The starting design was a nanobody set against a mostly helical surface of MarA, a multiple antibiotic resistance protein from Actinomycetes. All structures and binding outcomes described here were predicted by computer, not measured.

Target sequence: MAAAGPVAADARHVLADLLYWVDERLHEPLTAPDLARRANMSTRNLTRRFTATTGVTPLRWLHTRRIHRARELLETTDDSIELIASRTGMGTAATLRRHFHRALGVPPDTYRRTFRNPVP

Starting nanobody: EVQLVESGGGLVQPGGSLRLSCAASGFNFLYFYMSWVRQAPGKGLEWVAVISDLVGNTDYVDSVKGRFTISRDNAKKSLYLQMNSLRAEDTAVYYCARDDSYRSIIRNLRGHVRGQGTLVTVSS

Predicted starting complex, target first:
């Protein structure tokens, strides 16, 4: 008997593959059609399946990936906020600061100070 | 106020199954990696499983691979742990945890937000 589960395994594998592909390209101007082409689906089908599986649209999901990468860079590098914004596809430091604060409830500078290992 | 409330623990026989739930509130659930950690009687905290802010990126401690499945429902702000083929050594208080930093997975036992826990007892 197949057990009831929260997410089907096949859907999870498709989304996991897309995740790996996107994480290498966060600095690029990715669109919903770009994500759909990678997943070999129409934009409409991708959006429907993404929302059913993750609770968010593909573009909202992409935004979460950009924020997550910014967290990584703030913790693991000395990159300026401006450089991190460029590397994560946010464009400007102002945009990164606004989105980061809205998402995580703290400014990027404060996040870095809190979670960065001491620097000599 | 950040809250994590675990439920679903109980007494179960070896080989049995149990599903743990965690209800999250007071923070933007979507943007945080979430973990299960456990503390066996008289032992320290052990990281059990982690799930990214996205379905499909999971990792497990070797002792539970193939038996436990972590999942999340971002719309309901809920985290789950399906535990199958339970063994006596799985007896512990299980905690839902929010990973507060990118490196919390590496440091999963320090300084992150945890709930009150739910007791799982695997005994004949």
């Amino acid at each position: 008997m197949a057990a009831a589960g929260p997410v089907a395994a096949d859907a999870r594998h498709v989304l996991a593959d897309l995740l790996y592909w996107v994480d290498e390209r966060l600095h690029e101007p990715l669109t919903a059609p770009d994500l759909a082409r990678r997943a070999n689906m129409s934009t409409r089908n991708l959006t429907r399946r993404f929302t059913a599986t993750t609770g968010v649209t593909p573009l909202r999901w992409l935004h979460t990936r950009r924020i997550h990468r910014a967290r990584e860079l703030l913790e693991t590098t000395d990159d300026s906020i401006e450089l991190i914004a460029s590397r994560t596809g946010m464009g400007t430091a102002a945009t990164l600061r606004r989105h980061f604060h809205r998402a995580l409830g703290v400014p990027p500078d404060t996040y870095r100070r809190t979670f960065r290992n001491p620097v000599p | 106020e950040v809250q994590l409330v675990e439920s679903g623990g109980g007494l179960v026989q070896p080989g049995g199954s149990l599903r743990l739930s965690c209800a999250a509130s007071g923070f933007n659930f979507l943007y945080f990696y979430m973990s299960w950690v456990r503390q066996a009687p008289g032992k320290g905290l052990e990281w059990v499983a982690v799930i990214s802010d996205l379905v499909g990126n999971t990792d497990y401690v070797d002792s539970v691979k193939g038996r436990f499945t972590i999942s999340r429902d971002n719309a309901k702000k809920s985290l789950y742990l399906q535990m199958n083929s339970l063994r006596a050594e799985d007896t512990a208080v299980y905690y839902c945890a929010r990973d507060d930093s990118y490196r919390s997975i590496i440091r999963n036992l320090r300084g992150h937000v945890r709930g009150q826990g739910t007791l799982v007892t695997v005994s004949s």

Numbering runs sequentially along each chain, and residues belong to the nanobody unless assigned to the target, MarA. In CDR1, Y31 lay against target H63, T64, I67 and A103. CDR2 placed L54 against target L19, W61 and R65. In CDR3, residues 99 to 103 formed backbone hydrogen bonds with target R71, E75 and Y111 and rested on its F115.

## Step 1: L54M + S101Y

With L54M + S101Y, the modelled interface deteriorated. L54 had occupied a largely hydrophobic site beside target W61, and S101 had touched target F115, but the variant could not be placed reliably. A flexible methionine or a bulky tyrosine may have fitted poorly.

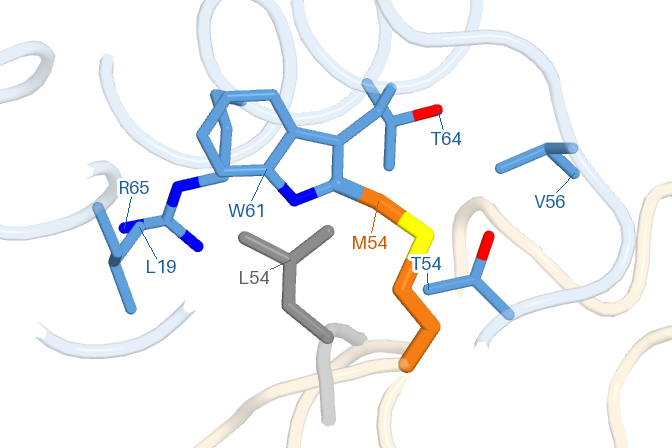
L54M near target L19, W61 and R65, with the old side chain gray, the new one orange and target residues blue. Dashes in these pictures mark polar contacts in a single prediction; the description keeps to bonds found in a majority of the models.

## Step 2: Y31L + L54V

Y31L + L54V was expected to hurt binding. Leucine lacked the ring and hydroxyl of Y31, which had hydrogen-bonded to target H63, while valine shortened the side chain facing target W61. No dependable pose emerged to show which loss mattered.

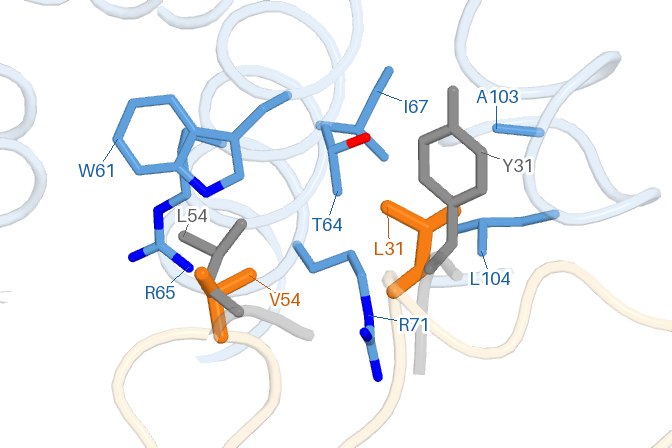
Y31L + L54V, with target residues including W61, T64, I67 and A103.

## Step 3: G56I

G56I strengthened the modelled interaction, and the variant replaced the starting design as the reference. The CDR2 glycine had made no lasting contact, whereas isoleucine reached target L15 and T54. Nearby, L54 also gained contact with target T54. The added side chain probably covered nonpolar surface that had gone unused.

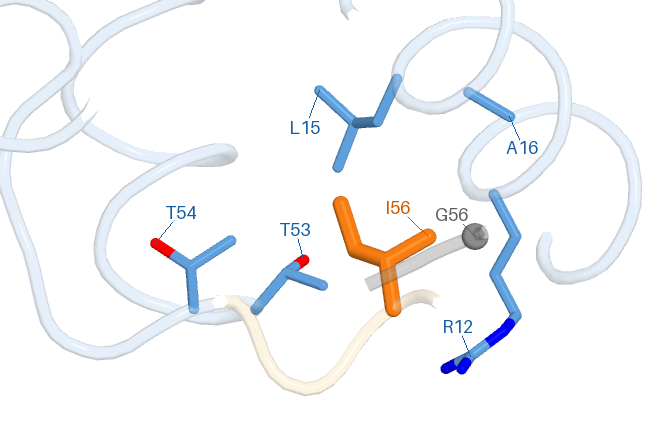
G56I beside target L15, A16 and T54.

## Step 4: D100S

The modelled interface deteriorated sharply with D100S. In CDR3, the aspartate had leaned on target F115 while its backbone bonded to target R71 and Y111. Serine could in principle make the same backbone bonds, yet the variant's placement was uncertain. The aspartate's charge or shape may have helped position the loop.

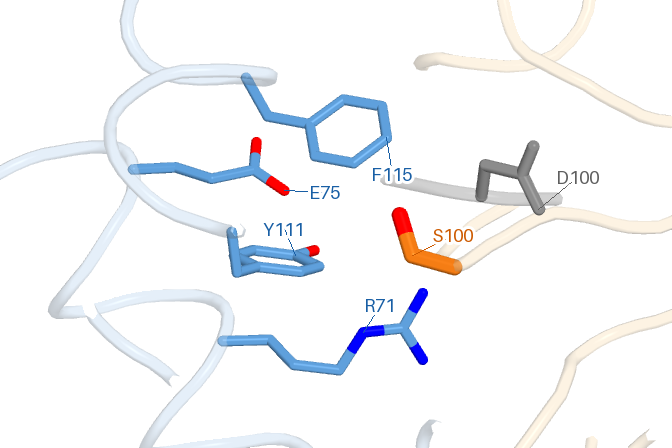
D100S overlaid on the earlier design's pose, with target R71, E75, Y111 and F115.

## Step 5: F32Y + L54I

F32Y + L54I was expected to help, and both mutations were carried forward. In CDR1, tyrosine preserved the ring's contact with target L104. Isoleucine stayed against target T54 and W61 but gave up target F50, and R103 gained contact with target T76. These modest changes did not clearly explain the gain.

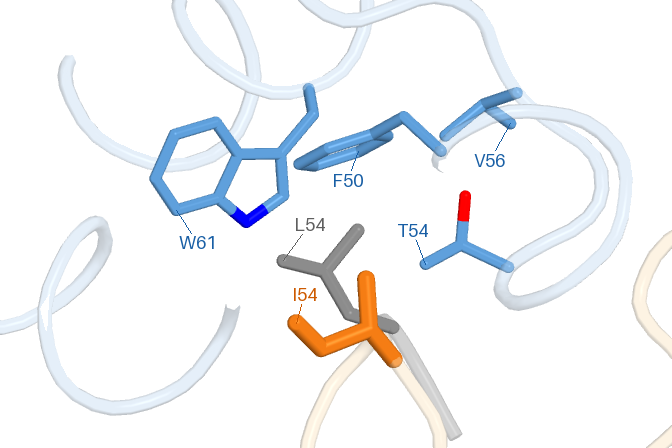
L54I among target F50, T54, V56 and W61.

## Step 6: Y31I + Y102H

Under Y31I + Y102H, the modelled interaction became much weaker. In the reference, Y31 had hydrogen-bonded to target R60 and H63, and Y102 had lain against target E72. The variant had no reliable placement. Isoleucine could not supply the side-chain bonds of Y31, although the smaller ring at 102 may also have contributed.

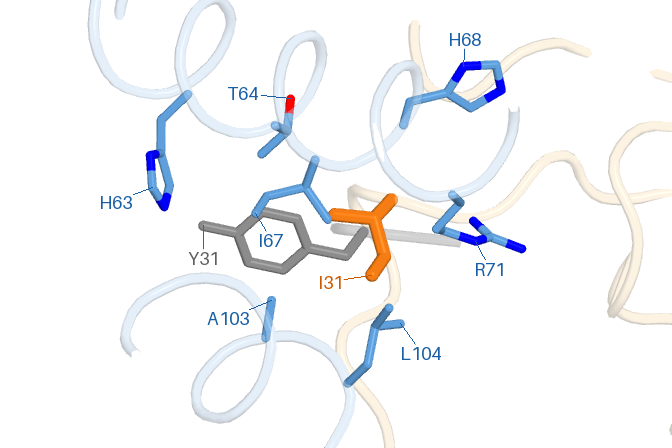
Y31I near target H63, T64, I67 and A103.

## Step 7: V55G + D100S

V55G + D100S weakened the modelled interaction. V55 had only grazed target R12 and T53, and glycine grazed just the former. The nanobody shifted, with S100 leaving target F115 and adding hydrogen bonds to target H68 and E75. Despite other gains in CDR2, Y31 lost its bond to target H63, S101 left target F115, and Y102 left target E72. The new contacts apparently did not repay those displaced.

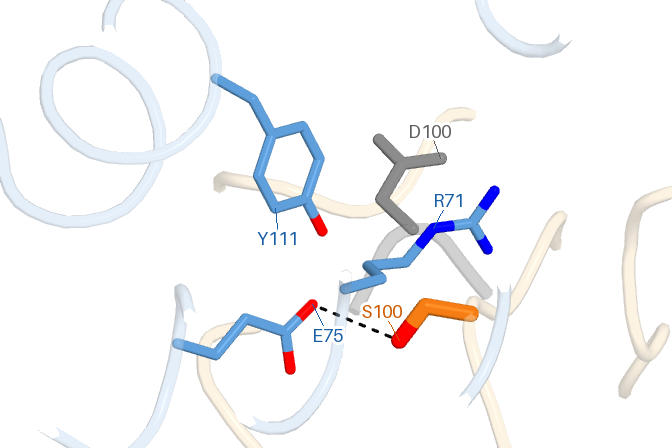
D100S with target R71, E75 and Y111, the old binder overlaid on the new pose.

## Step 8: N28Y + Y33F

N28Y + Y33F was expected to hurt considerably. Both CDR1 side chains had formed hydrogen bonds, N28 to the backbone of target R102 and A103, and Y33 to target R65. Removing the amide and the hydroxyl plausibly cost these bonds, but the variant's pose was too uncertain to confirm it.

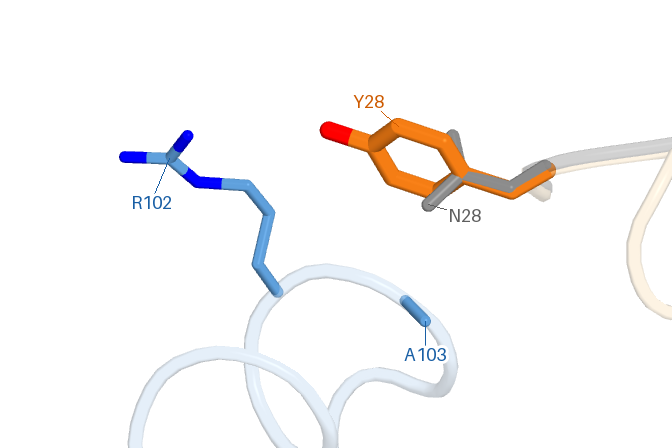
N28Y beside target R102 and A103.

## Step 9: Y31Q + S101T

The modelled interface deteriorated markedly after Y31Q + S101T, and no trustworthy pose was found. Glutamine could form hydrogen bonds but offered no broad ring to target T64 and I67. Threonine added a methyl group where serine had met target F115. Either could have been responsible.

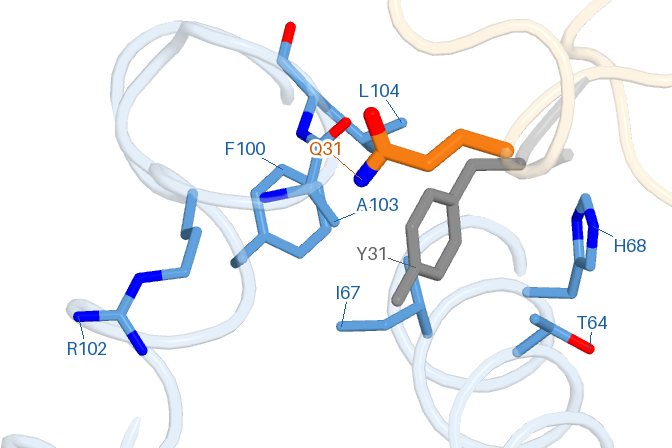
Y31Q overlaid on the earlier design's pose, near target T64, I67 and A103.

## Step 10: V55G + H112A

V55G + H112A left the modelled interaction essentially unchanged, and the reference stood. Glycine exchanged valine's marginal contacts for a backbone hydrogen bond to target R12. At CDR3 position 112, neither residue engaged the target steadily. The removed side chains seemed to have contributed little.

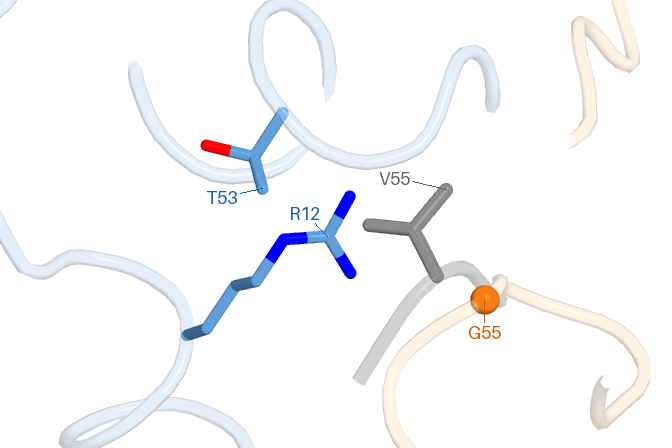
V55G beside target R12 and T53.

## Step 11: I54V + S101M

A much weaker modelled interaction followed I54V + S101M. Valine trimmed the side chain that had met target T54 and W61, while methionine lengthened the one beside target F115. A gap at one site or crowding at the other was plausible, but the variant could not be positioned with confidence.

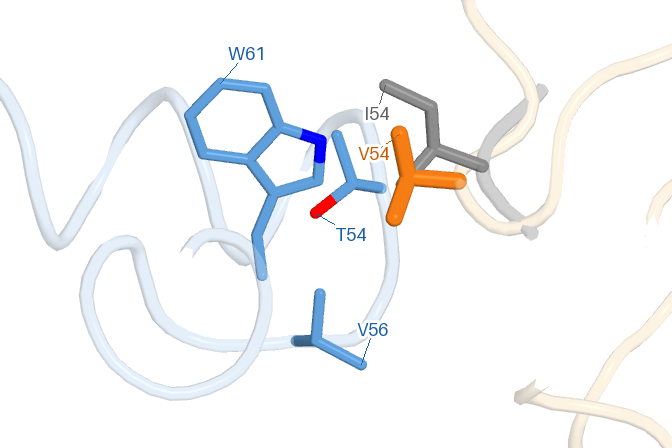
I54V with target T54, V56 and W61.

## Step 12: D53Q + V55W

With D53Q + V55W, the modelled interface improved, giving a new reference. Where valine had scarcely reached MarA, tryptophan spread across its R12, L15, T53 and T54. D53 had formed a hydrogen bond to target T64 and a salt bridge to target R65, whereas glutamine hydrogen-bonded to the latter. I56 moved from target L15 to target Y20. The indole's broad surface was a likely contributor, though neither mutation was tested alone.

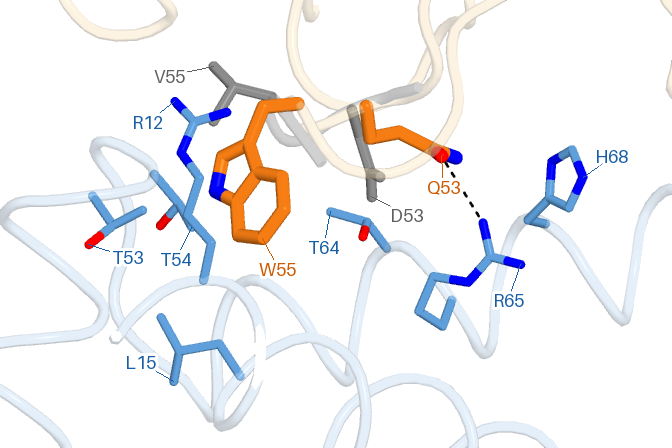
D53Q + V55W with target residues including R12, L15, T53 and R65.

## Step 13: Y31T + S101N

Y31T + S101N was expected to hurt greatly. Threonine was probably too short to span the Y31 site, from target R60 and H63 to target A103, and asparagine added bulk beside target F115. Without a settled pose, the new contacts remained unknown.

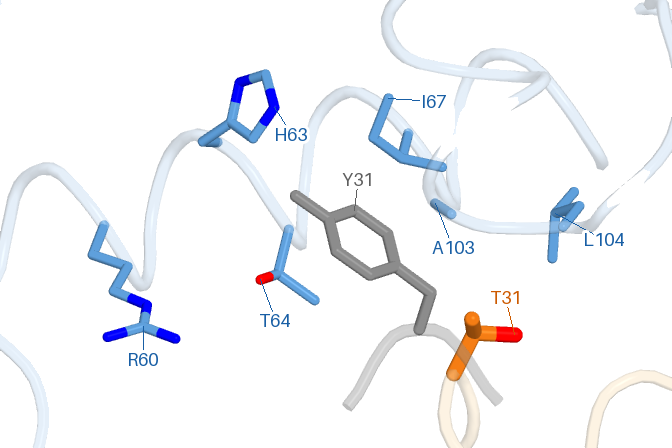
Y31T near target R60, H63, I67 and A103.

## Step 14: D99W + Y102R

D99W + Y102R made the modelled interaction far weaker. Y102 had lain along target H68, R71, E72 and E75, but arginine held no steady contact, despite the glutamates at that site. Tryptophan merely brushed target R71, losing the backbone bond made by D99, and S101 left target F115. This part of CDR3 appeared to have lifted away.

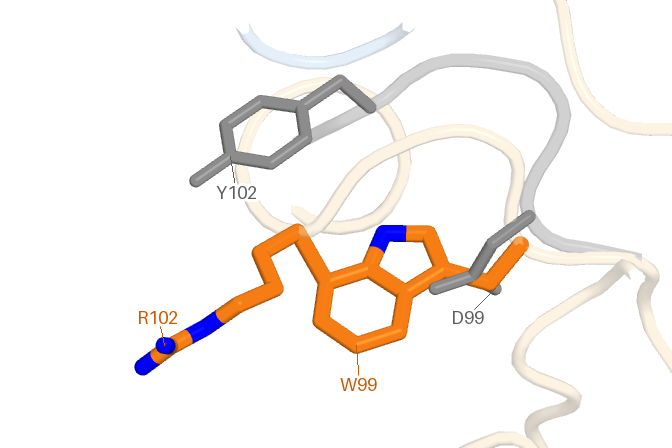
D99W + Y102R, with the old binder overlaid on the new pose and no target residue near enough to draw.

## Step 15: D100T + Y102P

The modelled interface deteriorated with D100T + Y102P. Neither new residue kept a lasting contact, so their backbone bonds to target R71, E75 and Y111 disappeared. D99 also released target R71, and S101 released target F115. Proline, which lacks an amide hydrogen and restricts the backbone, may have suited this loop poorly, as may the loss of the aspartate.

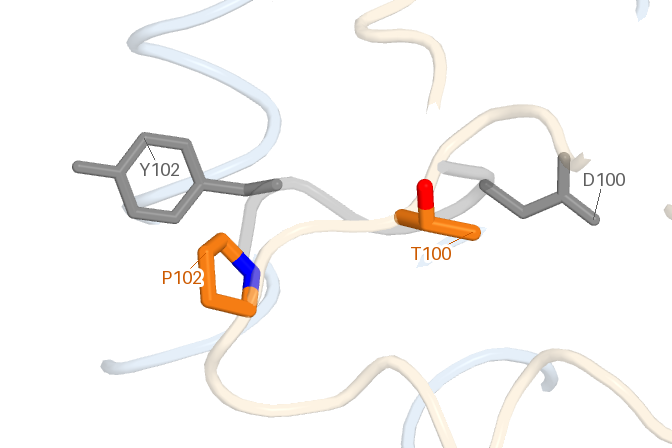
D100T + Y102P, with the old binder superimposed on the new pose and no target residue within drawing range.

## Step 16: S52D + D99E

S52D + D99E was expected to help, and the variant became the reference. In CDR2, aspartate lightly touched target L19, where serine had made no steady contact. Glutamate kept the backbone bond from position 99 to target R71. R103 gained a hydrogen bond to the backbone of target R116, while I54 lost contact with target L19. The contacts offered no clear explanation.

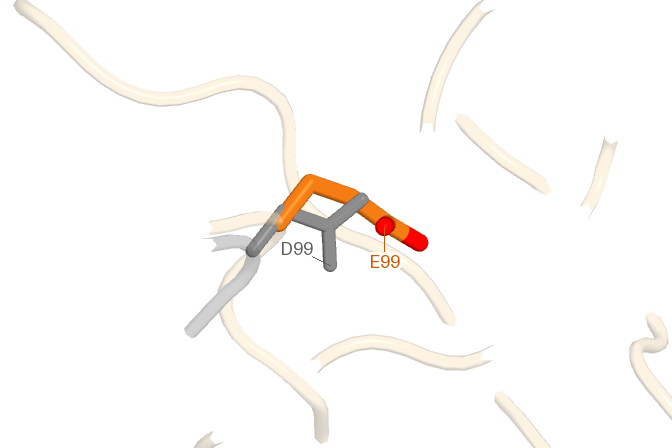
D99E, with no target residue close enough to be shown.

## The resulting design

The best design carried F32Y + S52D + D53Q + L54I + V55W + G56I + D99E. Its interface was confidently predicted, and its modelled interaction was far stronger than at the start.

Final nanobody: EVQLVESGGGLVQPGGSLRLSCAASGFNFLYYYMSWVRQAPGKGLEWVAVIDQIWINTDYVDSVKGRFTISRDNAKKSLYLQMNSLRAEDTAVYYCAREDSYRSIIRNLRGHVRGQGTLVTVSS

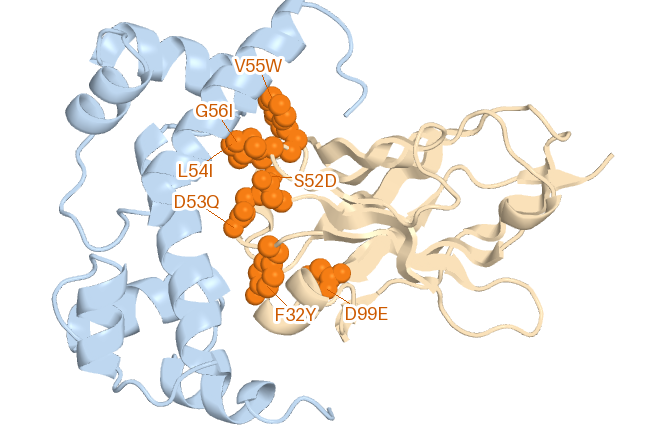
The final complex, with the target pale blue, the binder pale orange and side chains that differ from the start as orange spheres.

The predictions favored substantial hydrophobic side chains in CDR2: I54 against target T54 and W61, W55 across target R12, L15 and T53, and I56 beside target A16 and L19. Only the benefit of I56 was shown in isolation. In CDR1, they favored rings that also formed hydrogen bonds, notably Y31 at target R60 and H63, supported by Y32, Y33 and the amide of N28.

In CDR3, the preferred designs kept backbone bonds to target R71, E75 and Y111, with acidic residues at 99 and 100, a small serine at 101 against target F115, tyrosine at 102 and arginine at 103. Exchanging D100 for serine was the clearest thing to avoid. Replacing Y31 or Y102, enlarging S101, shortening residue 54 to valine, and altering N28 together with Y33 were also disfavored, though that evidence came entirely from paired mutations.